# Designing a minibinder against a DMP19 family protein

This site on the DNA mimic protein DMP19 C-terminal domain-containing protein from Bacteroidales posed a mixed chemical problem. Acidic side chains lay among aromatic rings and neutral amides, so a binder had to cover nonpolar surface while giving nearby polar groups suitable partners. All structures and binding outcomes here were computed predictions, not measurements.

Target sequence: MENLEQYWEQSFSPIGRKFTEIRPNYQDMGETDSMVAALYWLELEMYNGGFLQFFCNWGYDAYLLAIKGLGAINATYTEQLLIQAYGIIQRLENDSQLQELWNIPKHLTENEITKLNKIDEEYWEDKENIMRLMLLKFHSDSVENIDNKA

Starting binder sequence: NKELIWEIRGVFFEIIKNPIEIDRRFDFYQTNHRFMKKASAGEKTEKELKEQLELLKEILEEVKAQ

The predicted pose of the binder on its target:
């Protein structure tokens, strides 16, 4: 458990840092690097402020990258959670009154917030073990070492 | 303890709305992620959750003072 998180952090924190430096110009990273970076930030955001925080900080382009990334690691359950969460805020995508991503919470109903919170809880169950799947796909040698130390 | 976990998340949400240097923001995200992942798995006591909440409230006041 702790070795898995340590390897995950060591493996992906440098690319996660780059993602913040190039934001919002994610096209300046390679396709694989940008997908991995979006997944790294999804994981961080989910345990700090949830899907709502991910959308407010990172927006649609990062959402698309995270969808691609979850597909690439075969995390289809988690991918559906992300799709469901975005679907709740999708009606605001082209709302001219939104102005900024951080205005999203002001435009959500109590029912929509409750739905988002429930989806957050499903992510927290971590049914697919996202950290392990990321390591297997993008850093297989690290996963082998984790299993030997369990 | 579920109520405390949601309170901690709420305070974190308010902190991150404020301008924060990239390096400090990154360290803060990483540290709180590790805490909250364990908390969500039921691996934190009520005392530990209350201490984390008070820490985040202090950080929130600091960032607001900027």
């Amino acid at each position: 458990m702790e070795n898995l998180e340590q390897y995950w952090e060591q493996s992906f924190s440098p690319i996660g840092r780059k993602f913040t430096e190039i934001r919002p110009n994610y096209q300046d990273m390679g396709e694989t690097d940008s997908m991995v970076a979006a997944l790294y930030w999804l994981e961080l955001e989910m345990y700090n402020g949830g899907f709502l925080q991910f959308f407010c900080n990172w927006g649609y382009d990062a959402y698309l990258l995270a969808i691609k990334g979850l597909g690439a690691i075969n995390a289809t359950y988690t991918e559906q959670l992300l799709i469901q969460a975005y679907g709740i805020i999708q009606r605001l995508e082209n709302d001219s009154q939104l102005q900024e991503l951080w205005n999203i919470p002001k435009h959500l109903t109590e029912n929509e917030i409750t739905k988002l919170n429930k989806i957050d809880e499903e992510y927290w169950e971590d049914k697919e073990n996202i950290m392990r799947l990321m390591l297997l796909k993008f850093h297989s040698d690290s996963v082998e070492n984790i299993d030997n130390k369990a | 303890n579920k109520e405390l976990i949601w309170e901690i998340r709420g305070v974190f949400f308010e902190i991150i709305k404020n301008p924060i240097e990239i390096d400090r923001r990154f360290d803060f995200y990483q540290t709180n992620h590790r805490f909250m992942k364990k908390a969500s798995a039921g691996e934190k006591t009520e005392k530990e959750l209350k201490e984390q909440l008070e820490l985040l409230k202090e950080i929130l006041e600091e960032v607001k003072a900027q």

The 66-residue binder met the target with two helices. Helix 1 ran from target E121 and W124 toward W102, while helix 2 crossed target W41, N48 and Y47. Each variant was compared with the parent sequence, meaning the best design up to that point. Edits came in pairs, so each outcome belonged to both.

## H33K and M36Y

Here was the deal with the H33K and M36Y variant: it was predicted to bind far worse. On helix 2, binder H33 had hydrogen-bonded to target E43 and rested against L44 and Y47. Lysine formed salt bridges with target E5 and E43 but left L44, while the tyrosine replacing M36 kept target Y47 and reached W124. The binder shifted, suggesting that the new side chains fitted the original arrangement poorly.

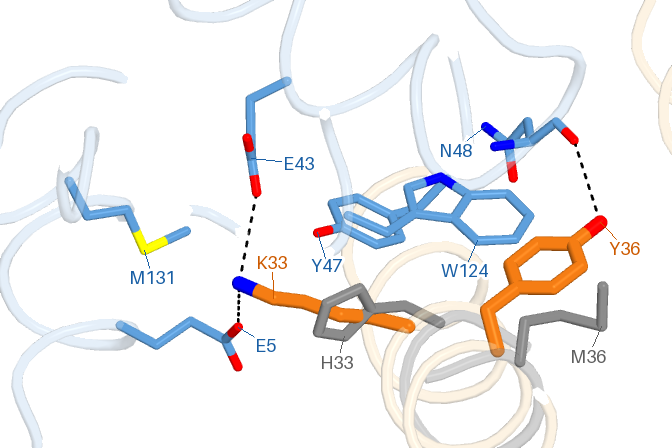
H33K and M36Y near target E5, E43, Y47 and W124, with the old binder laid onto the new pose, old side chains gray, new ones orange and target residues blue. Here and below, any dashes link polar atoms that lie close in one sampled model; some don't hold up in repeat predictions, and the text doesn't count them.

## W6T and F13I

As a variant of the parent sequence, W6T with F13I was a roughly equal binder in the prediction, and was not kept. On helix 1, threonine gave up the tryptophan's contacts with target N117, E121 and W124. Isoleucine still touched target W102 but traded Q53 for G49. Binder R9 also lost its bonds to target G49 and D120. The contacts did not explain why these losses cost so little.

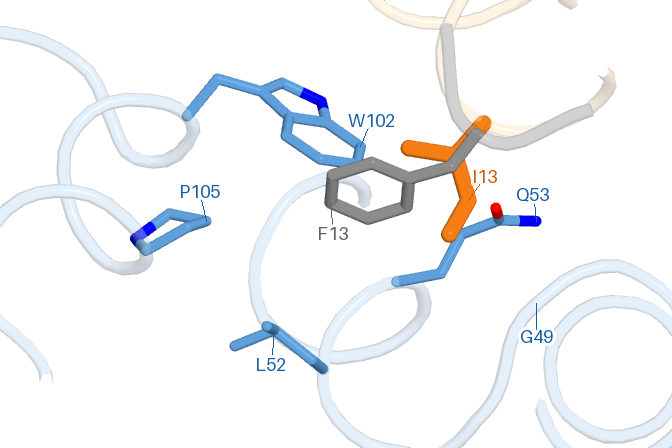
F13I beside target G49, Q53 and W102.

## R9V and R25L

In this binder, R9V and R25L greatly reduced predicted binding. Binder R9 had formed a salt bridge with target D120 and a hydrogen bond to the G49 backbone. Valine could do neither, and in a shifted pose it lay by target Q53, C56 and W102. On helix 2, leucine lost R25's hydrogen bond to target N57 and found no lasting partner.

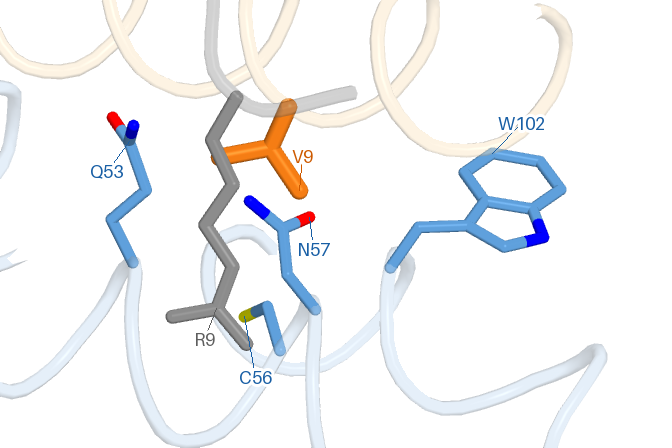
R9V near target Q53, C56 and W102, with the old binder laid onto the new pose.

## K17F and Y29F

The K17F and Y29F variant was predicted to bind worse. Binder position 17 touched target W102 with either side chain. At position 29, removing the hydroxyl eliminated hydrogen bonds to target E45, Q53 and N57, although the ring stayed against W41. Leaving that polar cluster beside a bare ring probably contributed to the loss.

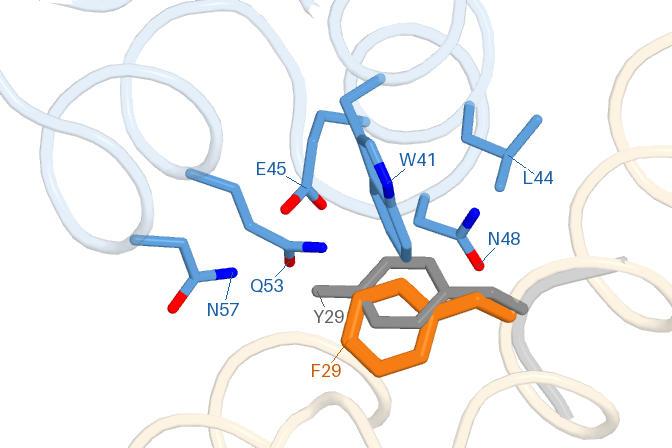
Y29F among target W41, E45, Q53 and N57.

## I22M and Q30F

With I22M and Q30F, the design was modelled as about as effective as the parent sequence, which stayed unchanged. Methionine preserved the contact with target T20. Phenylalanine exchanged glutamine's hydrogen bonds to target E9 and Y40 for packing against Y40 and L44, plausibly an even trade.

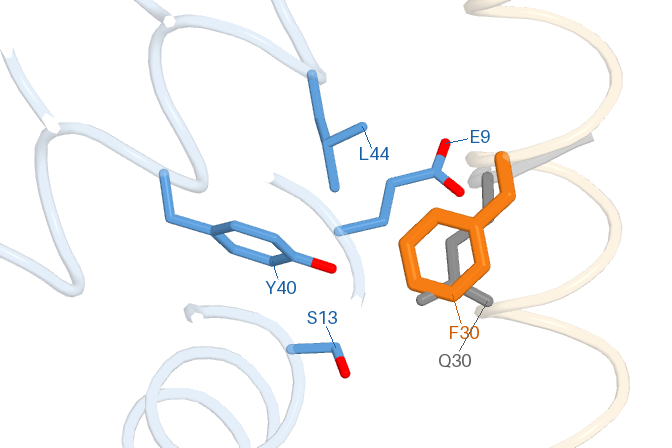
Q30F beside target E9, Y40 and L44.

## R25F and Y29Q

In this binder, R25F and Y29Q greatly boosted predicted binding. Binder R25 had sat near the like charge of target R23, whereas phenylalanine nestled against target T20, W41 and W58. Glutamine at position 29 kept hydrogen bonds to target E45 and Q53, lost the one to N57 and added one to N48. Relief of repulsion, aromatic packing and an amide suited to its polar neighbours could each have helped. This variant became the parent sequence.

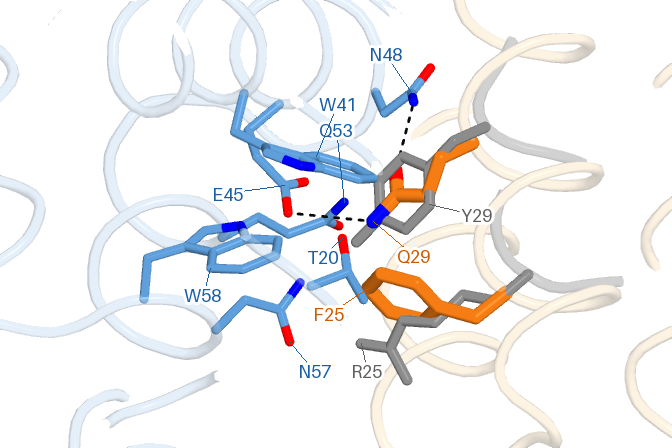
R25F and Y29Q among target T20, W41, E45, N48, Q53 and W58.

## F25G and Q29E

For the F25G and Q29E variant, predicted binding was about the same, and the parent sequence was retained. Glycine gave up the ring's packing. Glutamate kept hydrogen bonds to target N48 and Q53 but brought a negative charge close to E45. The contacts left this tolerance unexplained, and the result cautioned against crediting binder F25 alone for the preceding gain.

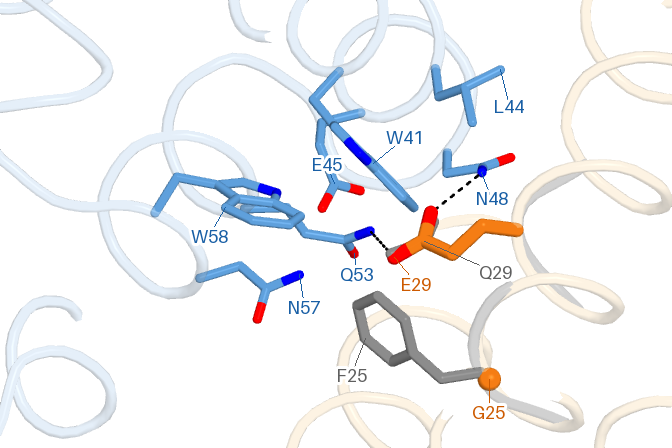
F25G and Q29E near target W41, E45, N48, Q53 and W58.

## F25L and N32T

As a variant of the parent sequence, F25L with N32T was a far weaker predicted binder. Leucine made no stable contact with the target's tryptophan patch. On helix 2, binder N32 had hydrogen-bonded to target N48, which threonine only grazed. Since glycine had been tolerated at position 25, N32T was the likelier cause, though it was not tested alone.

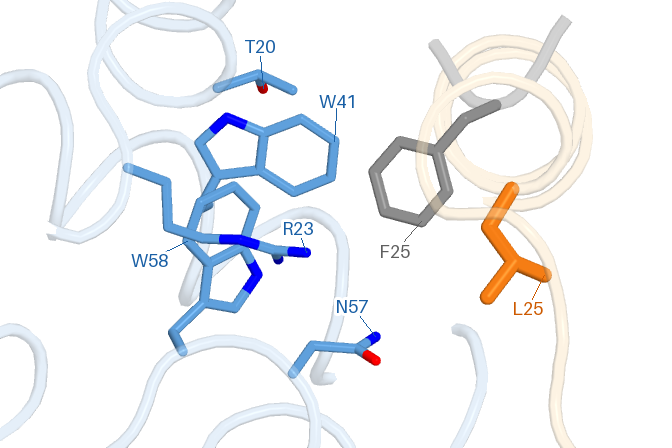
F25L near target T20, W41 and W58.

## R9T and N32H

Together, R9T and N32H sharply reduced modelled binding. Threonine still touched target G49 but lost arginine's hydrogen bond there, its salt bridge to D120 and its contact with W124. Histidine bonded to the backbone of target Y47 instead of to N48. Each helix had thus lost a polar attachment, and either loss could have mattered.

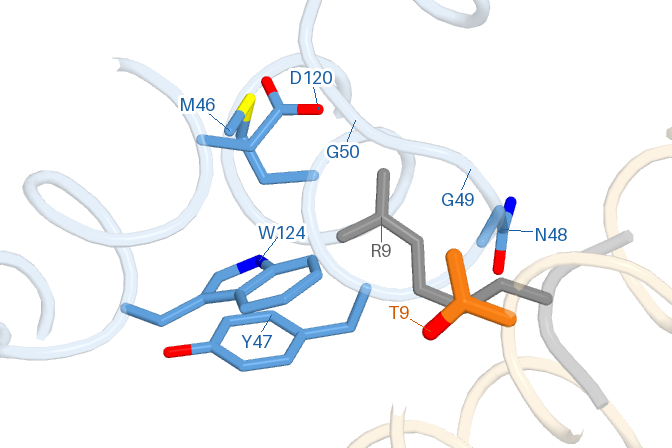
R9T near target G49, D120 and W124.

## F12D and F25P

The prediction for the F12D and F25P variant was far worse binding, with no reliable placement on the target. Binder F12 had lain against target N48 and Q53, and F25 against T20, W41 and W58. Aspartate put a charge where a ring had packed, and proline, lacking a backbone NH, may have disturbed helix 2.

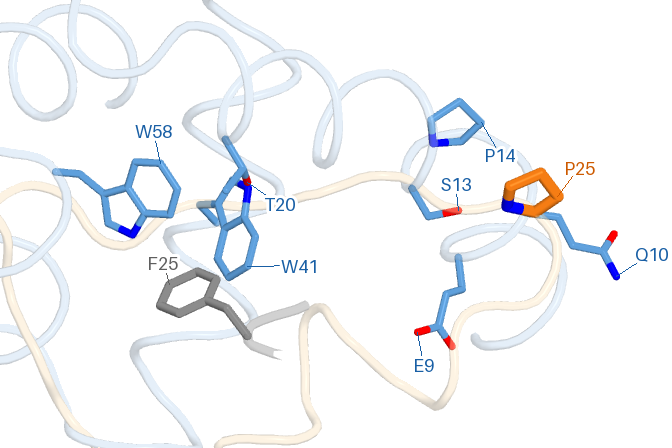
F25P near target T20, W41 and W58, with the variant laid onto the earlier design's pose.

## K2Y and K38E

Relative to the parent sequence, K2Y with K38E was expected to be a far weaker binder. Near the start of helix 1, tyrosine replaced a salt bridge to target E121 with a hydrogen bond. On helix 2, binder K38 had lacked a regular partner, and glutamate there approached target E5. Both edits made the binder more negative, which probably suited this acidic surface poorly.

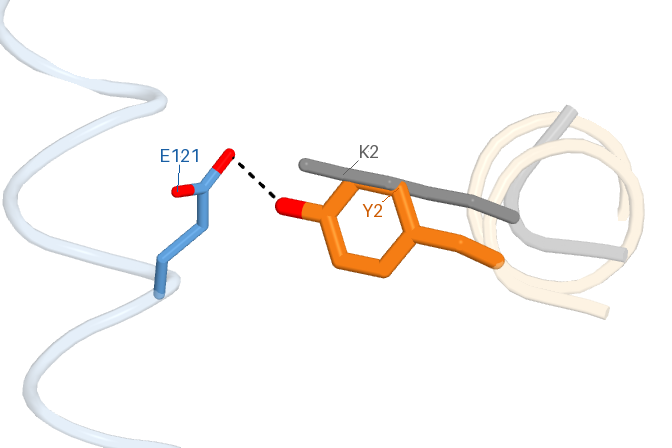
K2Y beside target E121.

## M36L and K37V

In this binder, M36L and K37V cut predicted binding severely, and the complex could not be modelled with confidence. Both original side chains had leaned on target Y47, and binder K37 had also touched target M131 and paired with E43. Valine could not form that salt bridge, and branched side chains may have fitted the tyrosine less well than flexible ones.

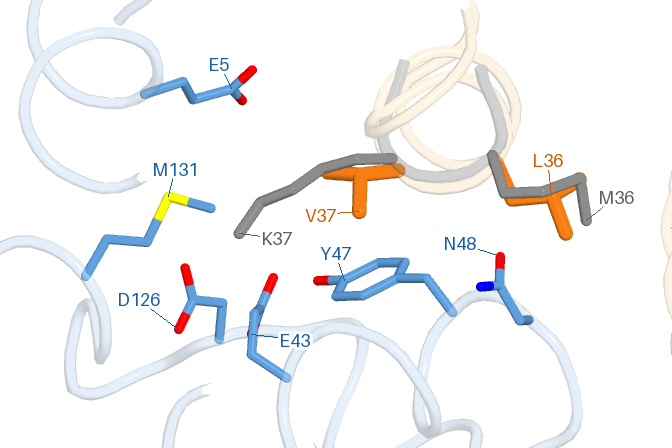
M36L and K37V near target E43, Y47 and M131, with the variant laid onto the earlier design's pose.

## R9A and M36A

The R9A and M36A variant was computed to bind far worse, and its position on the target was uncertain. Alanine was presumably too short to replace either arginine's reach to target D120 or methionine's cover of target Y47.

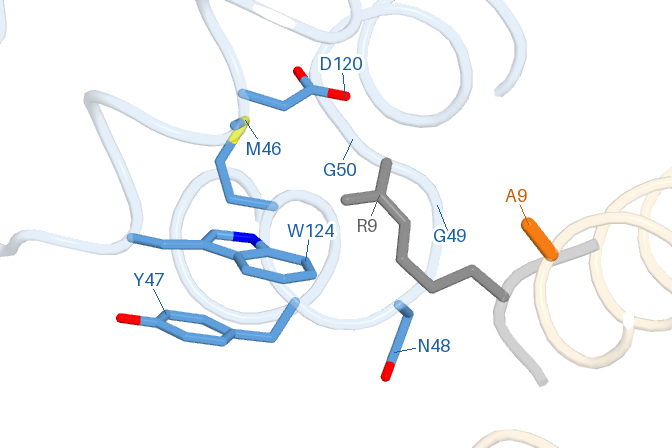
R9A near target G49, D120 and W124, with the variant laid onto the earlier design's pose.

## I16M and S40V

As a variant of the parent sequence, I16M with S40V was a stronger predicted binder. On helix 1, methionine kept the contact with target W102 and also reached Q53. On helix 2, valine met target Y47 and W124 as serine had, but offered those rings a nonpolar surface. Better packing at either position could have explained the gain, and both edits entered the parent sequence.

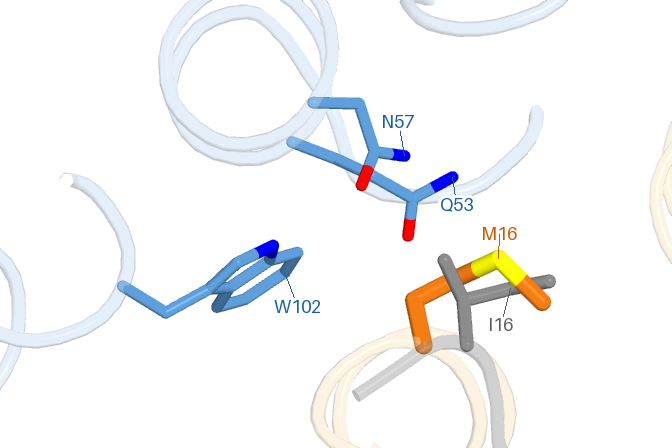
I16M beside target Q53, N57 and W102.

## K17A and H33Y

In this binder, K17A and H33Y left predicted binding about the same, and neither was carried forward. Alanine still touched target W102. Tyrosine reproduced histidine's hydrogen bond to target E43 and its packing against L44 and Y47, suggesting that either polar ring could serve.

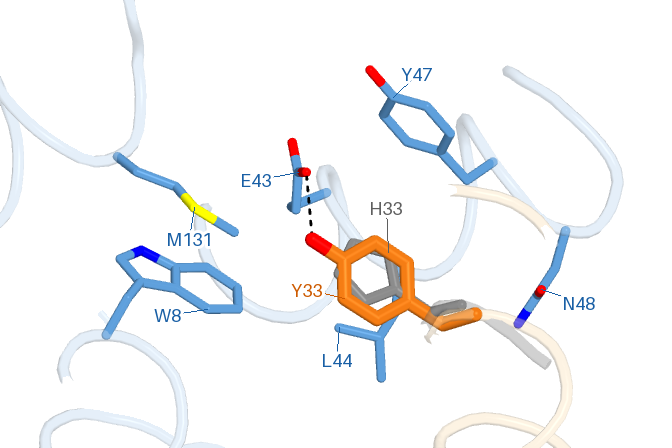
H33Y among target E43, L44 and Y47.

## R9K and F13Y

For the R9K and F13Y variant, predicted binding was far worse. Lysine kept the salt bridge to target D120 and the hydrogen bond to N117 but lost the bond to the G49 backbone. Tyrosine stayed against target L52, W102 and P105 but left Q53. The cost may have come from losing arginine's wider spread of hydrogen-bond donors, from bringing a hydroxyl into a nonpolar patch, or from both.

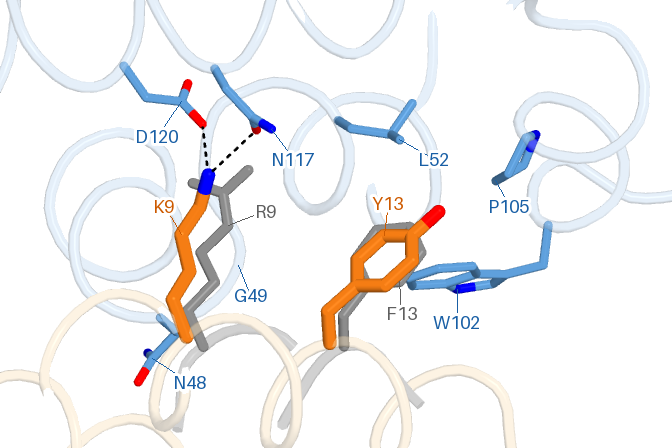
R9K and F13Y near target G49, L52, W102, P105, N117 and D120.

## What the target wanted from a binder

The best design carried R25F, Y29Q, I16M and S40V. It was predicted to bind far better than the start, with a confidently modelled interface.

Final binder sequence: NKELIWEIRGVFFEIMKNPIEIDRFFDFQQTNHRFMKKAVAGEKTEKELKEQLELLKEILEEVKAQ

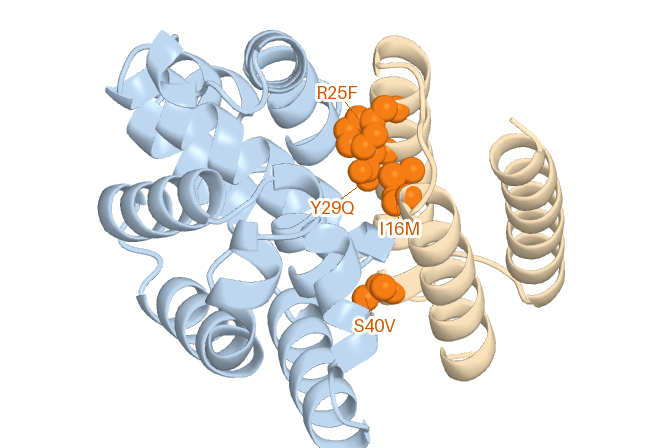
The whole final complex, with the target pale blue, the binder pale orange and side chains that differ from the start as orange spheres.

On helix 1, the predictions favored arginine at position 9, facing target G49 and D120. Every variant replacing it fared far worse, although each carried another edit, and the W6T and F13I variant lost those bonds without evident cost. Nonpolar side chains at binder positions 12, 13 and 16 suited the surface around target Q53 and W102.

On helix 2, they favored a hydrogen-bonding side chain at position 29 and asparagine at 32 around target N48, and a polar ring at 33 beside target E43. Binder M36, K37 and V40 covered target Y47, with the lysine also supplying a salt bridge. Phenylalanine at 25 fitted target W41 and W58, though it was dispensable alongside Q29E.

The predictions disfavored pairs of edits that made the binder more negative at positions 2 and 38, replaced N32 or M36, left a bare ring at 29, or combined aspartate at 12 with a helical proline. Positive charge alone was no guarantee, since the variant with lysine at 33 gained salt bridges and still had far weaker predicted binding.